# Designing a nanobody against YdaF

The target was the YdaF protein from Weissella.

Target sequence: MGELKTRLANLTQFESERLVMRHAVETDAADMYELFHDPEVTRWIHVPVPESVAETLEYSIRRYHLADPLGKYVLIEKASGKMIGSIDIRLTEKNASAETGYVLNHDYWGAGYMTEALKAVIRVGFEQLGLHRIESYHAPANAASGRVMQRAGMTYEGRLRDYERLPNGTFVDSNVYSILKTEYDH

Starting nanobody, numbered sequentially along the chain: QVQLVESGGGLVQPGGSLRLSCAASGFTFSNYFMYWVRQAPGKGPEWLSHMSPDGAYTKYTDSVKGRFTISRDNAKNTLYLQMNSLKPDDTAVYYCVAVSIFGPGSAYWGQGTQVTVSS

Here is the predicted structure of the unmutated complex.
Amino acid sequence: MGELKTRLANLTQFESERLVMRHAVETDAADMYELFHDPEVTRWIHVPVPESVAETLEYSIRRYHLADPLGKYVLIEKASGKMIGSIDIRLTEKNASAETGYVLNHDYWGAGYMTEALKAVIRVGFEQLGLHRIESYHAPANAASGRVMQRAGMTYEGRLRDYERLPNGTFVDSNVYSILKTEYDH
Amino acid sequence: QVQLVESGGGLVQPGGSLRLSCAASGFTFSNYFMYWVRQAPGKGPEWLSHMSPDGAYTKYTDSVKGRFTISRDNAKNTLYLQMNSLKPDDTAVYYCVAVSIFGPGSAYWGQGTQVTVSS
């Protein structure tokens, strides 16, 4: 059992100024359905869109979040208690590195929530998990996601050509951003 | 190592039937949405159908509705496509695709099996 994986398993909750990041529970299903029922949110996500709260509960919460909670967090707005998004940490243990991805409820865009959540992941990743590198990817046309990564202090590394083969069979580019522990410490 | 291996393709006359199989290994099959995608010569890929991890929900592209049936057997880690009333336009390489519910870059592709519909 890897020490990084154990530390991540023990990281069941962490916070930022306005957000609690915790593992999902079944009562998040309605807020999670609202999140993924919005075409503006799902434009950059290549999974089937749920058509009901029951579908969300079964496939997004039970079979994804609860079945393997490691590194998977929902964003809870402290002021309201509402689940407004999700963020994850996916380890590459041999490299002491992780990839992070995120999504935010459309009604909460433009208020710095995603940058705040990404900064919290970077902080716990370096300070509590002992990572060396954290990276994230976005579709080049999704410029807003790139701006979130820039504002969180990440460095643009390049555009990876035909990096992902989507479920519909098309190949797409990905922009990659990263941050190193040595950069974080400065 | 993730593997998806399609089989059951071949030559069939118009109006005929074929049953494609896709054997999966190296991942927890029952946690994945499963897709069938085909690619005809000189054309881009075409999504045909997908099925939820437990088989409760299916969707089909219009051109195959009523003729093709997707199914899965999670105990055998196998996906199926029953193809009836085949037409020359159905000639293509058929691919099995496993899609994680969440996560970028989580689509796994098989090598494909050739289906040829001609007289």

All structures and outcomes were computed rather than measured, with each effect judged by comparing predicted interfaces.

## The binder's loops at the target's Y59 helix

The first round made the replacements S30G in CDR1 and P53F in CDR2. The binder's S30 had only grazed target R63, while P53 rested against target Y59. Predicted binding was greatly reduced. No reliable pose emerged, so there were no new contacts to examine. Both replacements loosened the backbone and one added bulk, either of which might have unsettled the loops.

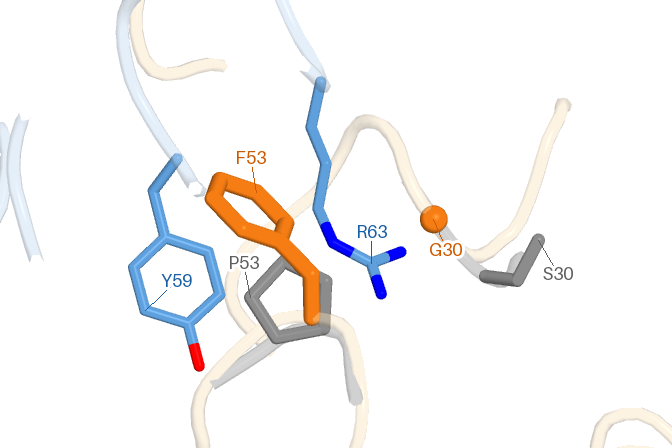
P53F and S30G overlaid on the earlier pose near target Y59 and R63, with old side chains gray, new ones orange and target residues blue. Throughout, dashed lines are the polar contacts of just the one model drawn; the text goes by what most predictions agree on, which may be fewer bonds.

Round 2 returned to the starting design with D54R and I101F. The binder's D54 had hydrogen-bonded to target Y59 and formed a salt bridge with R63, though it lay near the like-charged E58. I101, in CDR3, had leaned on Y59. The variant underperformed badly in silico and could not be placed with confidence. An arginine facing R63 may have turned attraction into repulsion, but its effect could not be separated from that of I101F.

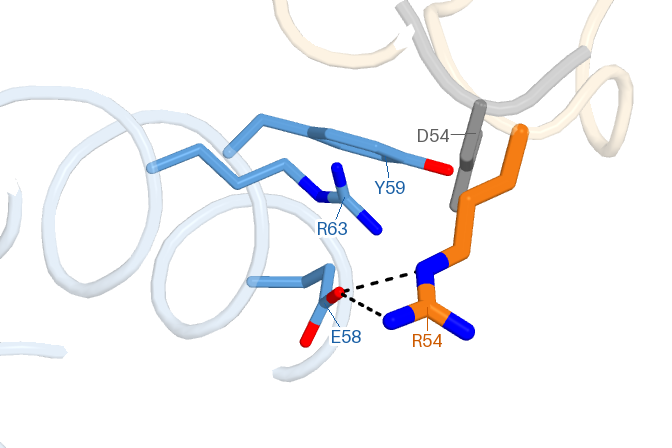
D54R beside target E58, Y59 and R63.

## CDR3 and its surroundings

Round 3 paired H50I with P104K. The binder's H50 had lightly brushed target P48, and P104 had lain against R90 in the target's sheet. Together they were expected to reduce affinity sharply. The model settled on no dependable pose, leaving the cause unknown.

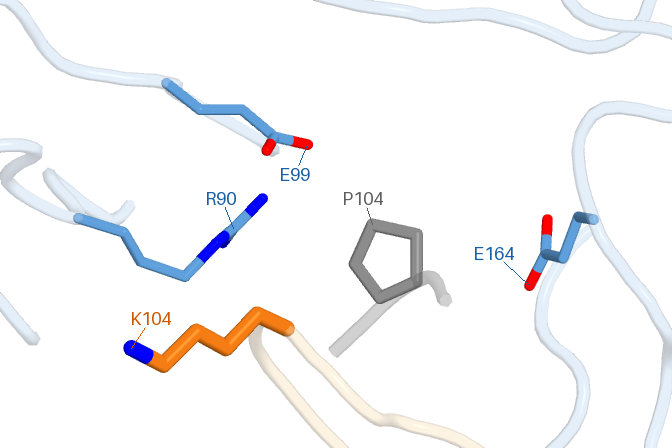
P104K overlaid on the earlier pose near target R90, E99 and E164.

Round 4 introduced Y35K and F102E. The binder's Y35 had contacted target P167, and F102 had nestled among target F36, S60 and Y64. Predicted binding again fell steeply, with no trustworthy pose. Two aromatic contacts had been exchanged for charged groups, which may have been costly to strip of water.

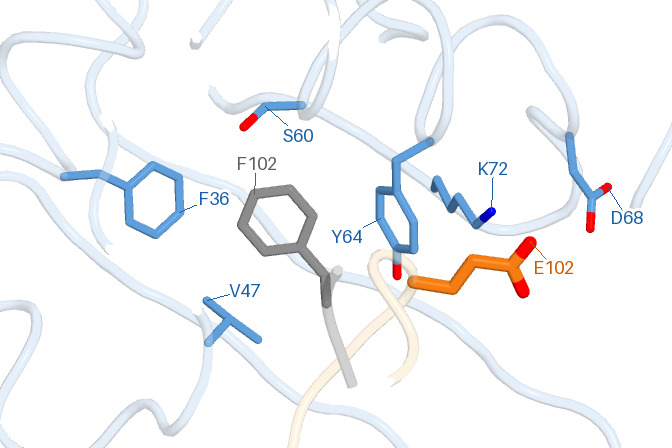
F102E overlaid on the earlier pose near target F36, S60 and Y64.

Round 5 tried F102R and P104R, replacing the binder's phenylalanine beside target F36, S60 and Y64 and its proline beside R90. This variant outperformed the start in silico and became the best design so far. R102 kept contact with Y64, and R104 formed a salt bridge with target E99. That charge pair may have helped offset R102's closeness to the positive R90 and the loss of a backbone hydrogen bond from binder G105 to target E164. A positive charge at 104 was evidently no guarantee, since the variant with lysine there had fared poorly.

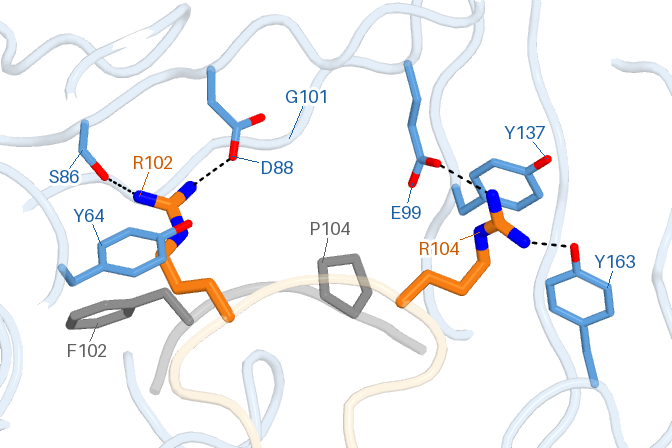
F102R and P104R among target Y64, D88, E99 and Y137.

Round 6 added F33Q, G103L and R104Q to this design. The binder's F33 had covered target P48 and Y59, G103 had lacked a steady partner, and R104 had paired with E99. The combination was expected to reduce affinity severely, and no convincing complex was found. Losing an aromatic contact or the salt bridge could explain this, but the three replacements could not be judged individually.

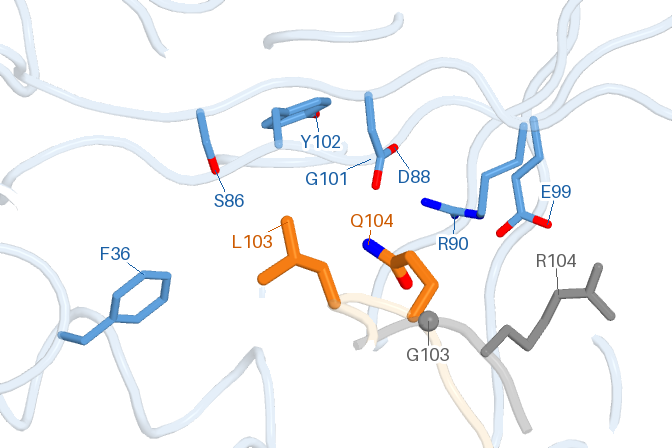
R104Q and G103L overlaid on the earlier pose near target F36, R90, E99 and Y102.

Round 7 tested S100Y and A107F in CDR3. The binder's S100 had made no consistent contact, and A107 had touched target P167. Predicted binding was essentially unchanged, so neither was kept. Y100 reached target Y64, while F107 spread across H46, V47, E164, L166 and P167. The contacts did not explain why this broader coverage brought no gain.

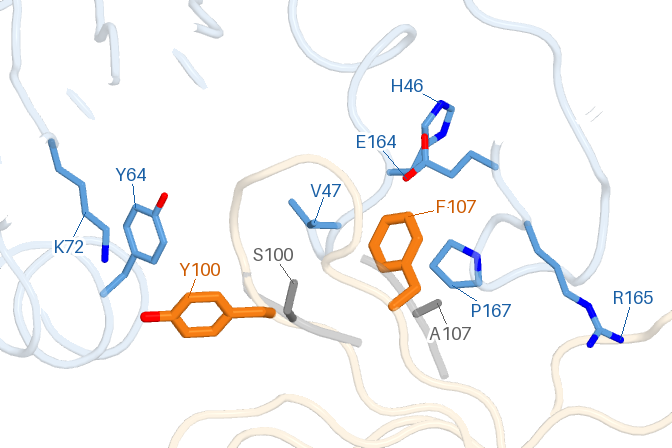
A107F and S100Y near target H46, V47, Y64, E164 and P167.

## Around target P48, Y59 and Y64

Round 8 combined S52W with I101Y. The binder's S52 had sat against target Y59 and hydrogen-bonded to it, whereas I101 now only skimmed Y59 and Y64. The variant underperformed the best design so far in silico. W52 lay across target P48, V49, P50 and Y59, and Y101 met V47 and Y64 and hydrogen-bonded to S60. The pose also shifted, suggesting that the two large rings were not easily accommodated in this design.

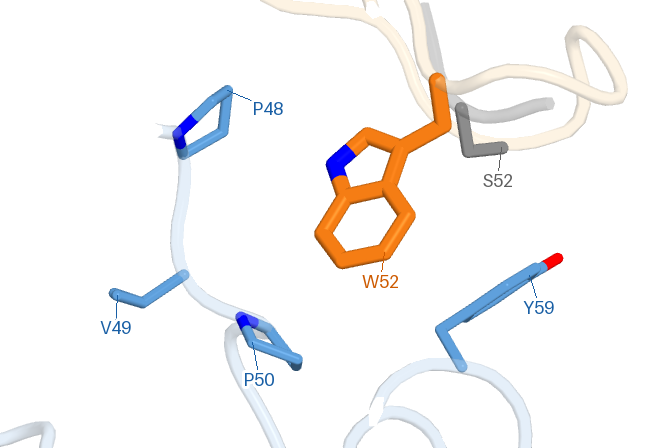
S52W against target P48, V49, P50 and Y59.

Round 9 made S52K and P53L, replacing two binder residues that both touched target Y59, the serine also through a hydrogen bond. Predicted binding was much reduced, and the binder had no well-defined position. A lysine near the positive R63 or the loss of proline's rigidity might have been responsible.

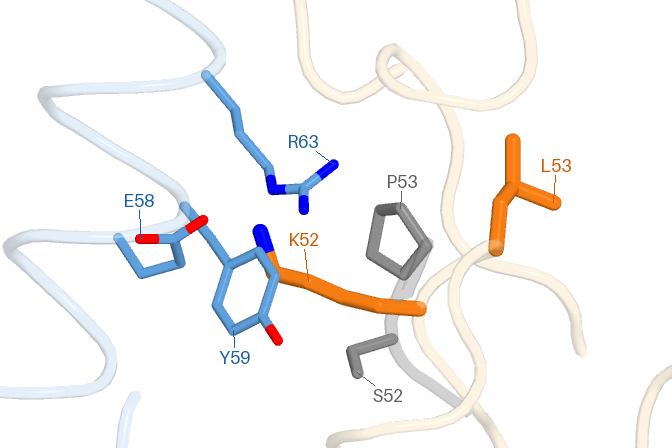
S52K and P53L overlaid on the earlier pose near target E58, Y59 and R63.

Round 10 brought S30Y, R102F and R104N. The binder's S30 had been at the fringe of target R63, R102 had touched Y64 near R90, and R104 had bridged to E99. In silico the variant fell far behind and yielded no reliable pose. Phenylalanine at 102 had been tolerated in the starting design, so suspicion fell more on the lost salt bridge or the bulk at 30.

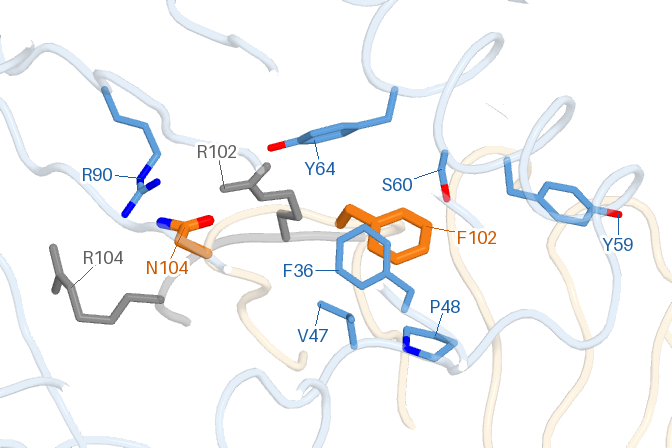
R102F and R104N near target F36, Y64 and R90.

Round 11 combined S52W, I101Y and G103L. The binder's S52 had hydrogen-bonded to target Y59, I101 had grazed Y59 and Y64, and G103 had no lasting contact. This set was expected to enhance affinity greatly, and all three were carried forward. W52 touched target P48 and Y59. Y101 fitted among V47, P50, Y59, S60 and Y64 and hydrogen-bonded to the backbone of P48. L103 reached target Y102 and V103, and binder S30, N31 and P53 gained contacts with R63.

Only G103L separated this variant from round 8, so the leucine made the difference in this setting. It probably anchored CDR3 on a nonpolar patch of the sheet that glycine could not reach. It had also been present in round 6, showing how companion replacements can mask a useful one.

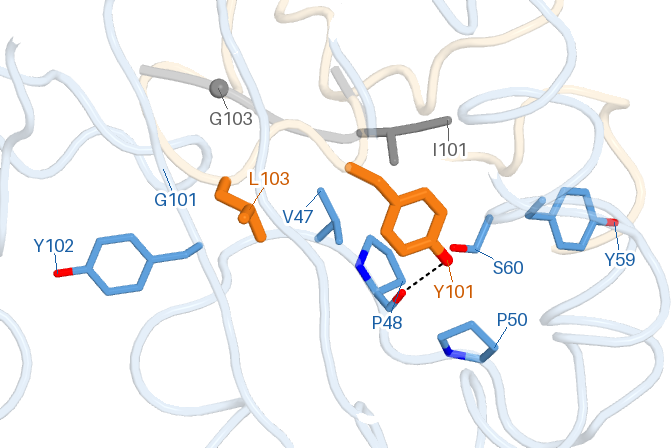
I101Y and G103L among target V47, P48, Y59, S60 and Y102.

Round 12 made W52S and Y57L in CDR2. The binder's W52 had rested on target P48 and Y59, and Y57 had contacted and hydrogen-bonded to E55. Predicted binding improved, giving a new best design so far. S52 recovered its hydrogen bond to Y59, and L57 touched both E55 and Y59. The smaller pair may have fitted the helix more closely. The credit was shared, but tryptophan was clearly dispensable.

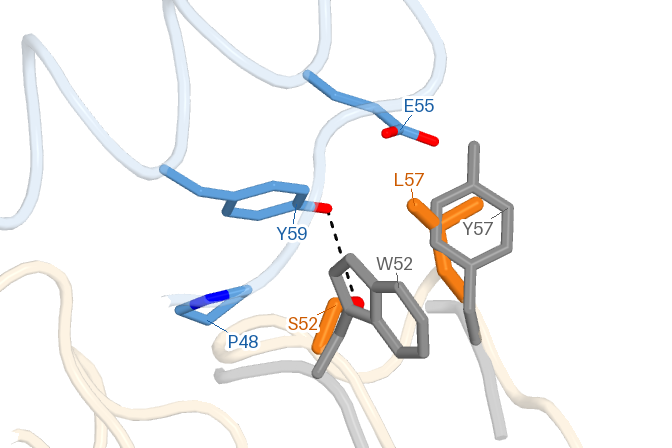
W52S and Y57L beside target P48, E55 and Y59.

## The target's sheet and the E55 edge

Round 13 tried L103V and S106G. The binder's L103 had been contacting target F36, Y102 and V103, and S106 had hydrogen-bonded to the backbone of H46. The variant performed about equally in silico and was not adopted. V103 of the binder kept the contacts with target Y102 and V103 and traded F36 for I45, while G106 only brushed E164. The patch seemed to accept either branched nonpolar side chain, and the serine's hydrogen bond appeared nonessential.

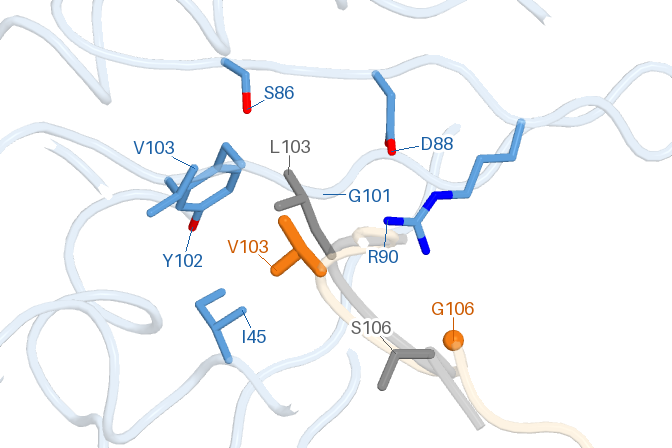
L103V and S106G near target I45, Y102 and V103.

Round 14 introduced F33R and L57N. The binder's F33 had lain on target P48 and Y59, and L57 on E55 and Y59. The pair was expected to reduce affinity. R33 kept P48 and gained a salt bridge with E55 and a hydrogen bond to the V49 backbone, but it left Y59, which N57 scarcely reached. The new polar contacts apparently did not repay the lost nonpolar cover of that ring.

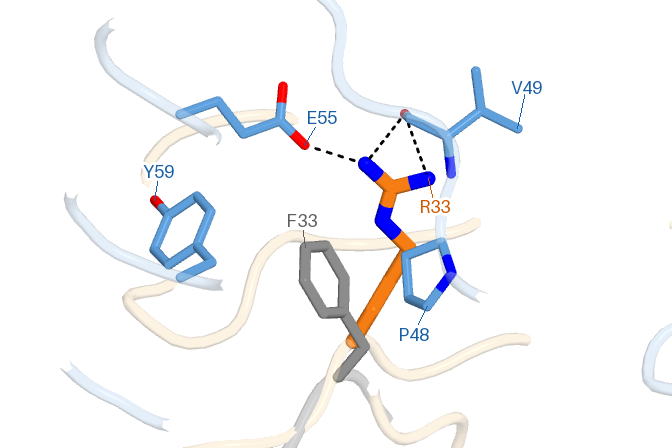
F33R near target P48, V49, E55 and Y59.

Round 15 restored starting residues through L57Y, L103G and R104P. The binder's L57 had touched target E55 and Y59, and L103 had met F36, Y102 and V103. R104, though close to R90, had paired with E99 and rested on Y137. Predicted binding was drastically reduced. Y57 still touched Y59, but G103 and P104 made only glancing contacts, so CDR3 had probably lost its hold on the sheet.

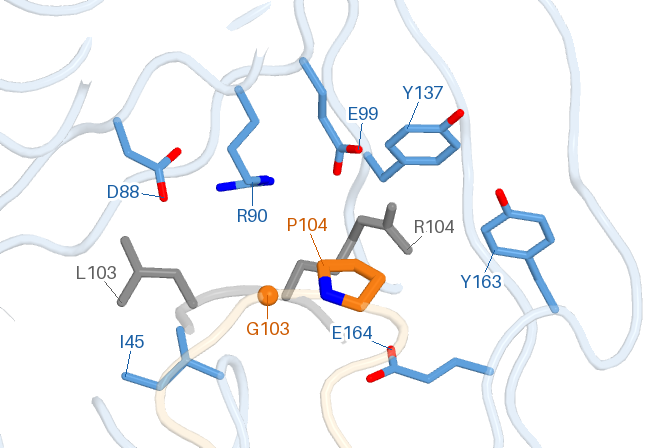
L103G and R104P near target R90, E99, Y137 and E164.

## What the target asks of a binder

The best design overall came from round 12 and carried Y57L, I101Y, F102R, G103L and P104R. It far outperformed the start in silico, with a confidently predicted interface.

Final sequence: QVQLVESGGGLVQPGGSLRLSCAASGFTFSNYFMYWVRQAPGKGPEWLSHMSPDGALTKYTDSVKGRFTISRDNAKNTLYLQMNSLKPDDTAVYYCVAVSYRLRGSAYWGQGTQVTVSS

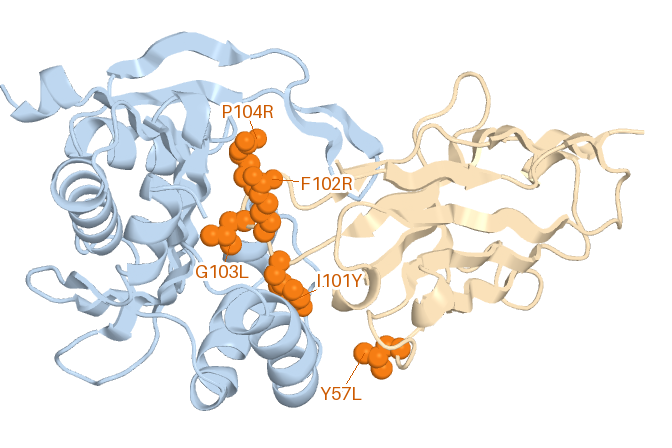
The final complex, with the target pale blue, the binder pale orange and side chains that differ from the start as orange spheres.

The predictions favored a CDR3 that reached the target's sheet. The clearest evidence was for a branched nonpolar residue at binder position 103, against target Y102 and V103. Beside it, the favored design had arginine at 104 to pair with E99, arginine at 102 against Y64, and tyrosine at 101 between the P48 loop and the Y59 helix.

They also favored enclosing target Y59 with the binder's F33, P53 and L57, plus hydrogen bonds from S52 and D54. Binder V99, A107 and W109 covered target P167, where a larger residue at 107 brought no evident gain.

The predictions argued against returning to glycine at 103, giving up the E99 salt bridge, or trading nonpolar contact with Y59 for polar side chains. Variants lacking P53 also fared poorly. Because replacements were made in groups, these cautions were inferences from combinations.